Mutating an antibody against a DUF2845 domain protein

The surface this antibody covers is mostly beta strand, with acidic, basic and hydrophobic side chains lying close together and a few loop residues alongside. It belongs to a DUF2845 domain-containing protein from Atopomonas hussainii. Every structure and binding effect described here is a computed prediction, with nothing measured.

Target: MKAIPLSLTLLAGLLMASQAHAMRCGSKLVNEGDLAFEVLERCGEPKSRDIVGYTLSYDQRREFKIEEWIYGPKSGVYYILNFEGTRLHRIETRRKQ

Starting heavy and light variable domains: VH: EVQLQQSGPELVKPGASVKMSCKASGYDISKGRLHWVKQKPGQGLEWIGYIYALIDDIKYNEKFKGKATLTSDKSSSTAYMELSSLASEDSAVYYCARSFGTLGMGYWGQGTLVTVSA VL: NIMMTQSPSSLAVSAGEKVTMSCKSSQSLLDSISGRNYLAWYQQKPGQSPKLLIYWASNRQSGVPDRFTGSGSGTDFTLTISSVQAEDLAVYYCHQDGSGYTFGGGTKLEIK

Backbone model:
Amino acid sequence: MKAIPLSLTLLAGLLMASQAHAMRCGSKLVNEGDLAFEVLERCGEPKSRDIVGYTLSYDQRREFKIEEWIYGPKSGVYYILNFEGTRLHRIETRRKQ
Amino acid sequence: EVQLQQSGPELVKPGASVKMSCKASGYDISKGRLHWVKQKPGQGLEWIGYIYALIDDIKYNEKFKGKATLTSDKSSSTAYMELSSLASEDSAVYYCARSFGTLGMGYWGQGTLVTVSA
Amino acid sequence: NIMMTQSPSSLAVSAGEKVTMSCKSSQSLLDSISGRNYLAWYQQKPGQSPKLLIYWASNRQSGVPDRFTGSGSGTDFTLTISSVQAEDLAVYYCHQDGSGYTFGGGTKLEIK
Repeated sequence: MKAIPLSLTLLAGLLMASQAHAMRCGSKLVNEGDLAFEVLERCGEPKSRDIVGYTLSYDQRREFKIEEWIYGPKSGVYYILNFEGTRLHRIETRRKQ
Repeated sequence: EVQLQQSGPELVKPGASVKMSCKASGYDISKGRLHWVKQKPGQGLEWIGYIYALIDDIKYNEKFKGKATLTSDKSSSTAYMELSSLASEDSAVYYCARSFGTLGMGYWGQGTLVTVSA
Repeated sequence: NIMMTQSPSSLAVSAGEKVTMSCKSSQSLLDSISGRNYLAWYQQKPGQSPKLLIYWASNRQSGVPDRFTGSGSGTDFTLTISSVQAEDLAVYYCHQDGSGYTFGGGTKLEIK
């Protein structure tokens, strides 16, 4: 039991840290850095998605879409996902009042 | 083409309230953050708050809590700000502006002038 | 709460000159996960609404001339106009939206 409590504490700590920058969809997690198609596979269609702007690649040769996707509410929390091209760059959370 | 059209100027007495509007065309007003910004004559910009209606999220600058009330109505595509207990320091131009994420406020209304006169 | 300080408060230059203005934040605006600085620059011409010029410190908004350049990271940011034109007469505001929403005090640009 003592070894299990330590392992559970480390696991819980990792899950808590992941949840600060992650969204759970069933048993799967979505993390910053993930690809848009992976998010769709794991979480399905968002409540809302929009193209909100455009930016250039680092070499300034390609134009990338900037998208905002909304998931939730999930246990009283909305998730705002910001994509740059096909990559998830930021997850914000807002607790439903 | 996204446009934000604000209601006309208001001349009001101290102690009264005023409700101004910001009508959106070309997009769903409930999506993204719809901000309100104050500018006193000859002075800088001051953030009041936002409403993100799709996710029921309203946030106020602490300075404006109790002064400003933000609402929106999707069916008329209109956001509102009500200012209560007006005083001379509330005389300003009030802008509505739309943002997504941290991309800044890309769309602005033309402003509503509020003049509080005894 | 993040404080935003702009300098100078005003300046005057001749058309064709290079202009540089500064914006400093009381806290870093760099998000280590996204790698973005959550700083924007706005232009407000006399009698007009503010107009977004630059977001994420260095990304030009659509339709903004390439003579406008944003640079900097962390707490120190710069807006540069490489060859000022008469139509650039305005007050320029920086703004952070990484933690709350805060405008700087503005820099007034006049053309001699």

Numbering runs sequentially along each chain, without an antibody numbering scheme. Each mutant is compared with the parent sequence, meaning the best design so far.

Q: What's the verdict on heavy G32L, G101V and L103R?

A: Unfavourable, with weaker predicted binding and no reliable pose. The glycines graze target E68 and may have little room to grow, while arginine puts a charge where CDR-H3's L103 meets hydrophobic target V52 and I66.

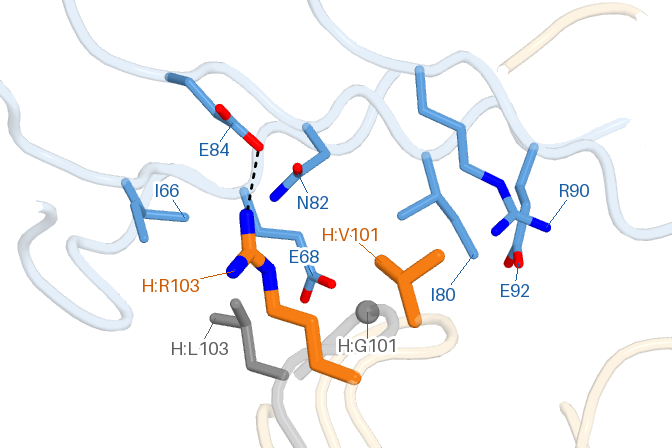
Heavy L103R and G101V near target I66, E68 and N82, with old side chains gray, new ones orange and target residues blue. Here and below, any dashes link polar atoms that lie close in one sampled model; the description keeps to bonds found in a majority of the models.

Q: What do heavy Y52N with light R36L and Y38K do to affinity?

A: They reduce predicted affinity, and the model cannot place the antibody convincingly. In the parent, heavy Y52 hydrogen-bonds to target E68 and rests on I80, light R36 pairs with target E84, and light Y38 lies against target R90. Asparagine is shorter, leucine is uncharged, and lysine may repel R90.

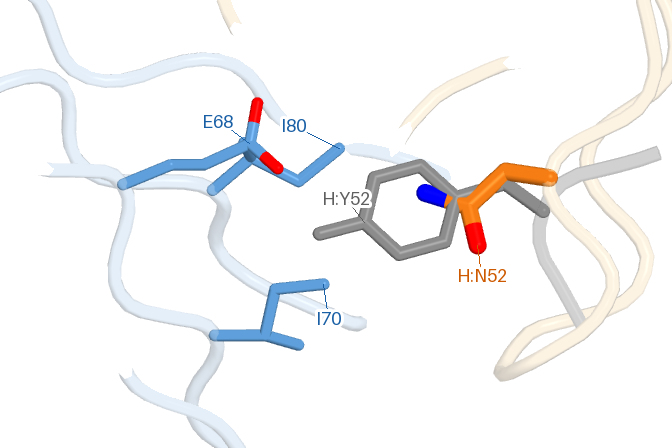
Heavy Y52N with target E68, I70 and I80.

Q: Is heavy I55V with light S34I and R36K a downgrade?

A: Yes, a predicted downgrade, with the pose uncertain. Valine may underfill the space heavy I55 occupies against target Y78, I80 and R94. Light S34 only brushes target H89, and lysine keeps the charge that R36 offers target E84, so no culprit is obvious.

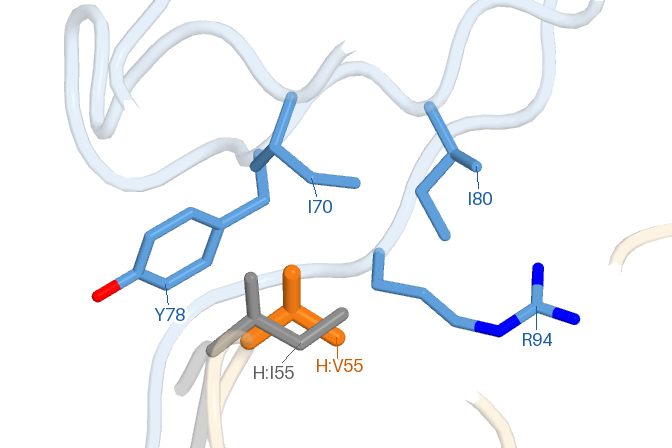
Heavy I55V with target Y78, I80 and R94.

Q: How do heavy F100H and L103Y with light Y38E fare?

A: Unfavourably: modelled binding weakens and no dependable pose emerges. Heavy F100 and L103 share target V52, which may suit more polar replacements poorly. Glutamate could attract target R90, but gives up the ring of light Y38 that lies against it.

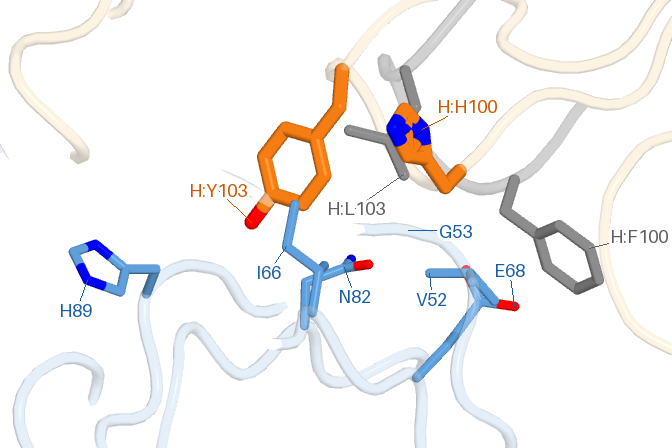
Heavy L103Y and F100H near target V52, I66 and E68.

Q: Do heavy Y50N and L54V change affinity?

A: They lower it in the prediction, leaving the docking unresolved. Both shorten CDR-H2 side chains, plausibly costing Y50's hydrogen bond to target R94 and L54's contact with target K47.

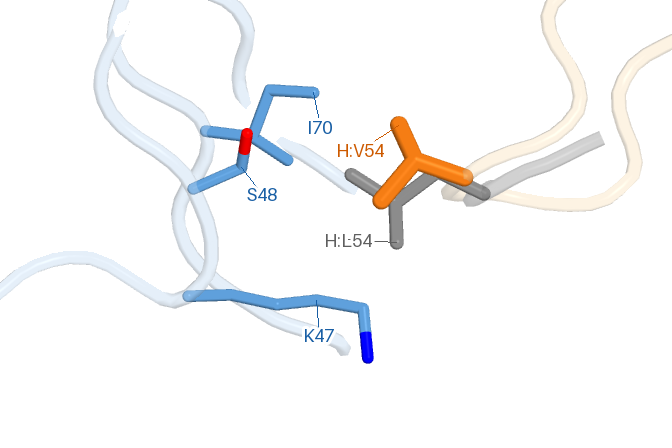
Heavy L54V with target K47, S48 and I70.

Q: Should heavy D57Q with light N59Y count as a step down?

A: Yes, binding is expected to weaken, and the placement is unreliable. Glutamine cannot keep heavy D57's salt bridge to target R94, and a bulky tyrosine may disrupt light N59's hydrogen bond to target T55. Either could matter.

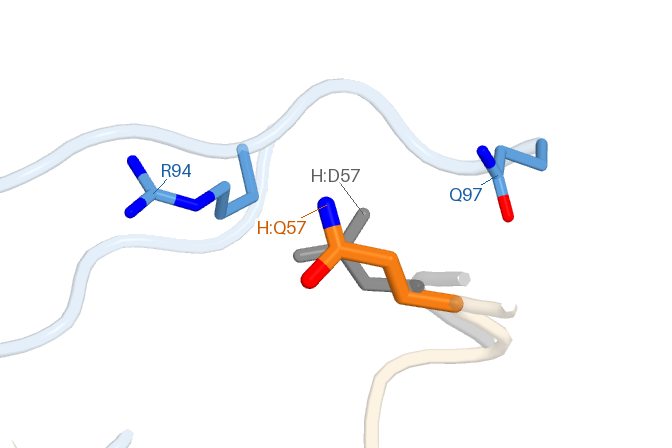
Heavy D57Q with target R94 and Q97.

Q: What's the verdict on light R36N and Y55S?

A: Neutral. Predicted binding is about the same, so the parent stays. Light N36 touches target H89 instead of pairing with E84, and framework position 55 loses target I66 and the Y54 backbone. The pose shifts, and heavy R98 replaces heavy K31 as the partner of target D50, which may help offset the losses.

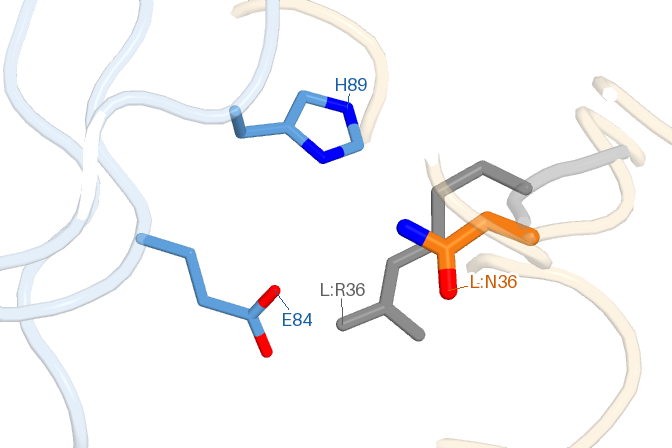
Light R36N with target E84 and H89.

Q: What happens to affinity with heavy L103P and light S34N?

A: It is predicted to fall, with no trustworthy pose. Proline constrains CDR-H3 and removes the leucine that reaches target V52 and I66. That seems likelier to matter than altering light S34's faint contact with target H89, though neither is tested alone.

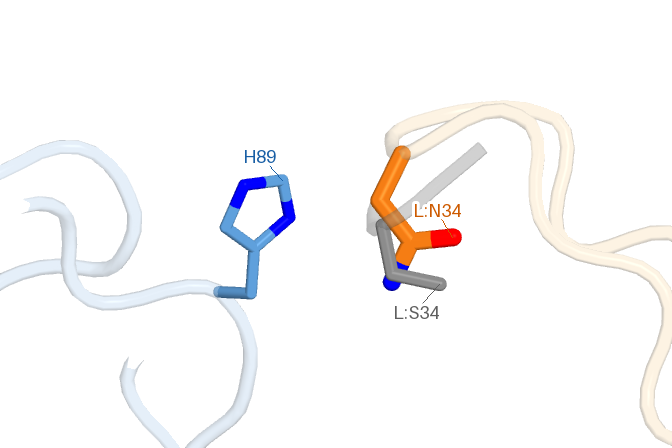
Light S34N beside target H89, with the mutant laid onto the earlier design's pose.

Q: Is heavy F100W with light I33S a downgrade?

A: No, a predicted upgrade, and it becomes the parent sequence. The larger heavy W100 keeps target V52 and lies against D50 instead of E68. In CDR-L1, light S33 gives up target H21 but hydrogen-bonds to E32, an acid that plausibly prefers a hydroxyl to isoleucine. Neighbouring light S34 gains backbone hydrogen bonding with target H89, while heavy Y52 loses target I80.

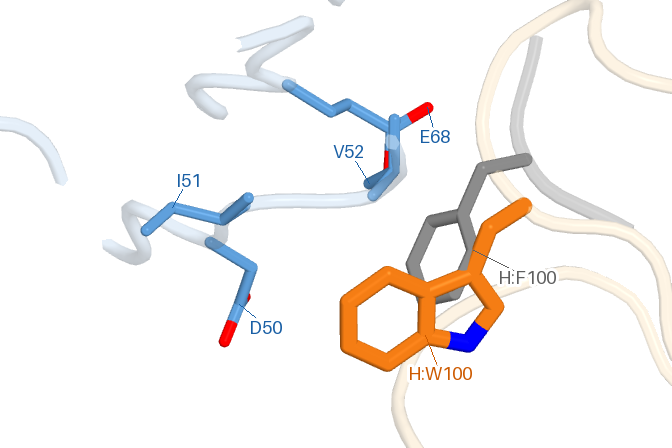
Heavy F100W with target D50, V52 and E68.

Q: How do heavy Y50W with light S33E and Y38N turn out?

A: Very unfavourably, with far weaker predicted binding and no credible pose. Glutamate at light 33 probably repels target E32, and light N38 has no ring for target R90. Heavy Y50 only skims target R94 in this parent, so tryptophan's effect is unclear.

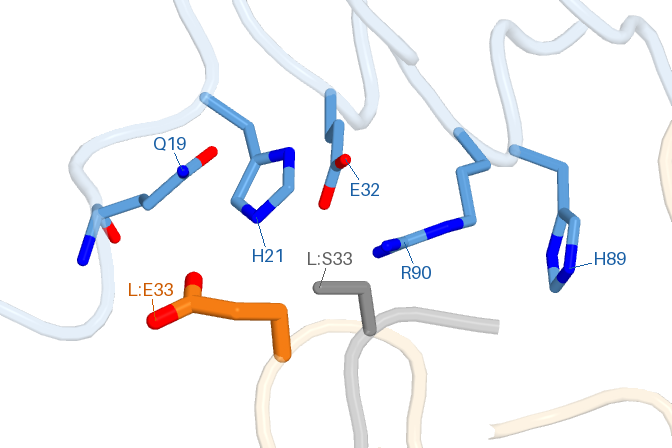
Light S33E with target H21, E32 and H89.

Q: What do heavy Y52N and L103Q with light D31Y do to affinity?

A: They reduce computed affinity sharply, and the pose is undetermined. Heavy N52 may fall short of target E68, and heavy Q103 brings a polar group to target V52 and I66. Light D31 has only marginal contact with target R90, and its replacement cannot be judged separately here.

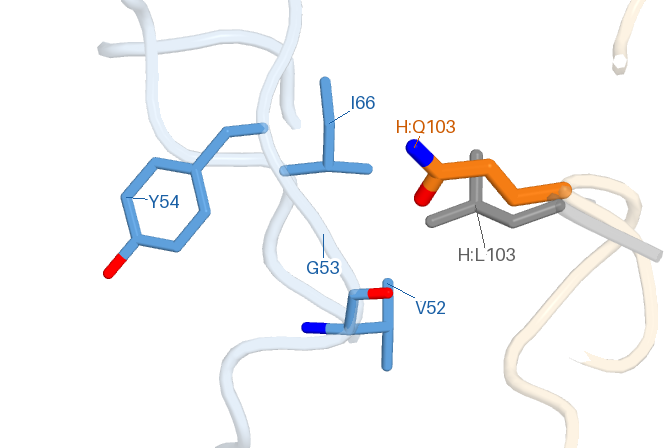
Heavy L103Q with target V52, Y54 and I66.

Q: Are light D31Y and G98Y a step down from the parent?

A: No, a predicted step up, and both carry forward. Light Y31 spans target E32 and R90 and hydrogen-bonds to E32, while light Y98 in CDR-L3 just reaches R90. Heavy D57 gains a hydrogen bond to target Q97, and light Y55 one to target T55, though light S34 loses its bonds to target H89. This suggests that the previous mutant's trouble lay in its heavy mutations.

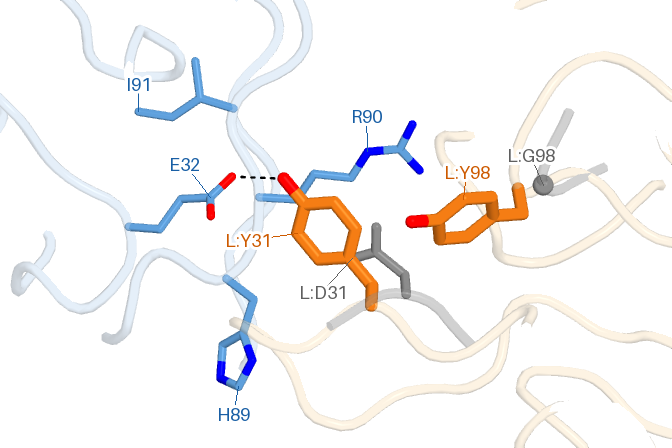
Light D31Y and G98Y with target E32, H89 and R90.

Q: What's the verdict on heavy D57V with light Y98R?

A: Neutral, with predicted binding essentially unchanged and the parent retained. Heavy V57 still touches target R94 but loses the salt bridge and the bond to target Q97. Light R98 makes a backbone hydrogen bond with target R90, at the cost of bringing like charges together. New contacts from heavy D56 to target K96 and Q97 may compensate, so the bridge appears dispensable here.

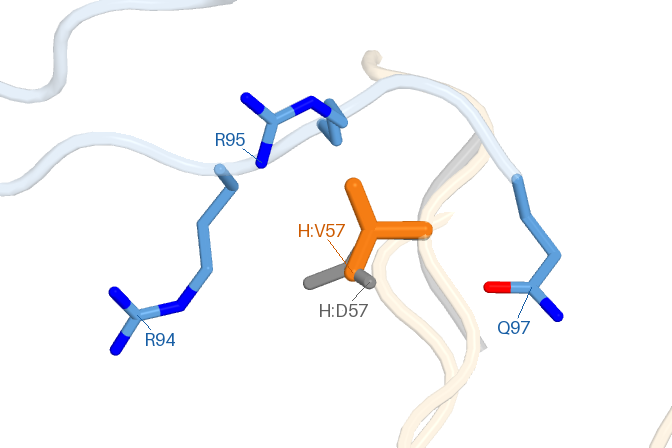
Heavy D57V with target R94 and Q97.

Q: How do light Y38F and W56D affect affinity?

A: They reduce it, according to the prediction. Light F38 keeps target R90 and adds H89. In CDR-L2, however, aspartate replaces a broad ring covering target I66 and E84 with a negative charge beside E84, the likelier cause. Heavy K31 also loses its salt bridge to target D50, while heavy R98 gains one.

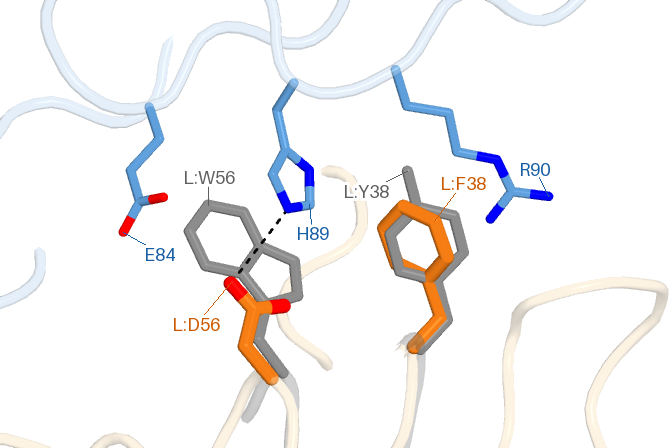
Light W56D and Y38F with target E84, H89 and R90, the old binder laid onto the new pose.

Q: Is heavy D57E with light S33R a downgrade?

A: Yes, a modelled downgrade, despite well-matched charges. Heavy E57 keeps the bridge to target R94, and light R33 forms one with target E32. Hydrogen bonds disappear from heavy 57 to target Q97, heavy Y50 to target R94 and light Y55 to target T55, but others form, so the contacts do not fully explain the result.

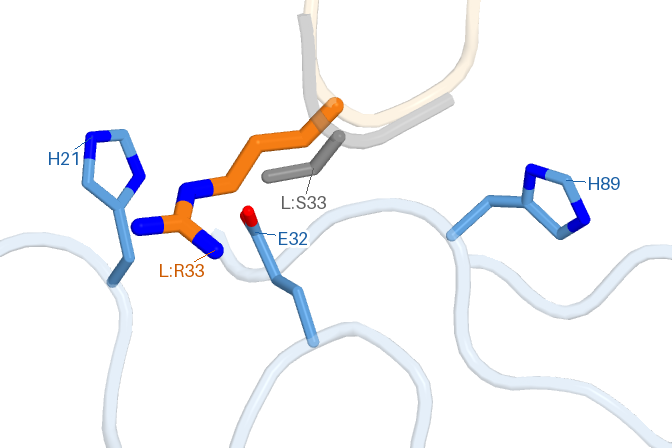
Light S33R with target H21, E32 and H89.

Q: What's the verdict on light Y38F and D97Y?

A: Favourable: predicted binding improves, making this the parent sequence. Light F38 lies against target R90 as tyrosine did, so the hydroxyl seems unnecessary. Light Y97 has no stable target contact where aspartate grazed R90, and heavy D57 loses its bond to target Q97. The contacts leave the gain unexplained.

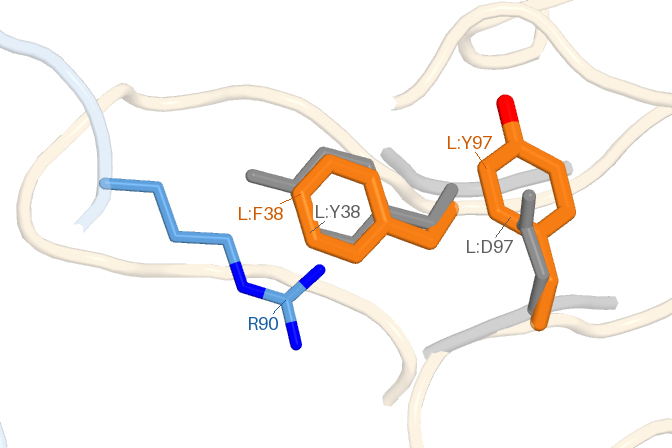
Light Y38F and D97Y with target R90.

Q: What do heavy Y52K and K59W with light S32I do to affinity?

A: They raise predicted affinity, and all are kept. Heavy K52 turns a hydrogen bond with target E68 into a salt bridge, while its long side chain rests on I80. Heavy W59 lays a ring against target R94, replacing a lysine that probably repelled it. Light 32 makes no lasting target contact before or after. Heavy D57 and I58 gain hydrogen bonds to target Q97, heavy I55 trades target I80 for I70, and heavy L54 leaves target K47.

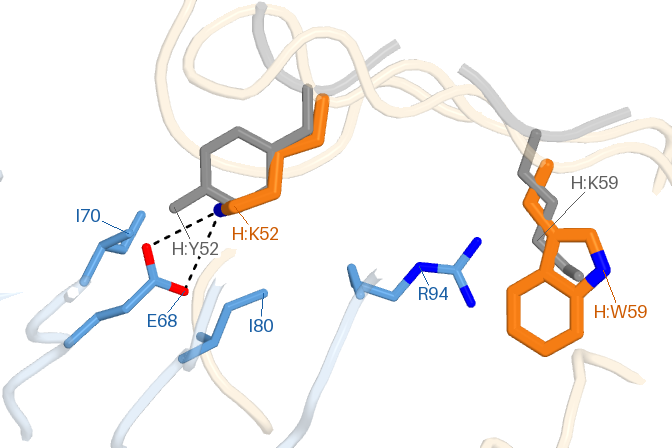
Heavy Y52K and K59W with target E68, I80 and R94.

That mutant is the overall best, with a confidently modelled interface and far better predicted binding than the start. It carries heavy Y52K, K59W and F100W, and light D31Y, S32I, I33S, Y38F, D97Y and G98Y.

Final sequences: VH: EVQLQQSGPELVKPGASVKMSCKASGYDISKGRLHWVKQKPGQGLEWIGYIKALIDDIWYNEKFKGKATLTSDKSSSTAYMELSSLASEDSAVYYCARSWGTLGMGYWGQGTLVTVSA VL: NIMMTQSPSSLAVSAGEKVTMSCKSSQSLLYISSGRNFLAWYQQKPGQSPKLLIYWASNRQSGVPDRFTGSGSGTDFTLTISSVQAEDLAVYYCHQYYSGYTFGGGTKLEIK

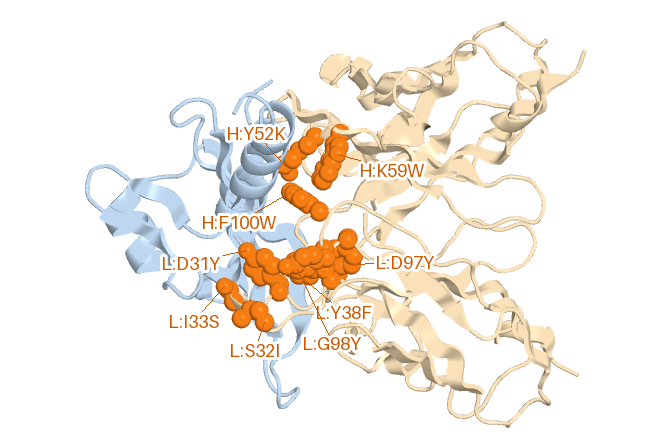
The final complex, with the target pale blue, the binder pale orange and side chains that differ from the start as orange spheres.

Since mutations always come in groups, individual preferences are inferences. The predictions favour positive side chains at heavy 31, 33 and 52, facing target D50, E92 and E68 respectively. They favour aromatic rings against the target's arginines, with heavy W59 on R94 and light Y31 and F38 on R90. Target E32 suits the hydroxyls of light Y31 and S33. Hydrophobic cover comes from heavy W100 and L103 over target V52, heavy L103 and light W56 over target I66, and heavy I55 over target I70 and Y78. The salt bridges from heavy D57 and light R36 look more negotiable.

The predictions argue against acids beside target E32 or E84, asparagine at heavy 52, and non-aromatic residues at light 38. Every mutant that replaces heavy L103 also fares worse. Matching charges is no guarantee either, as the mutant pairing light R33 with target E32 shows.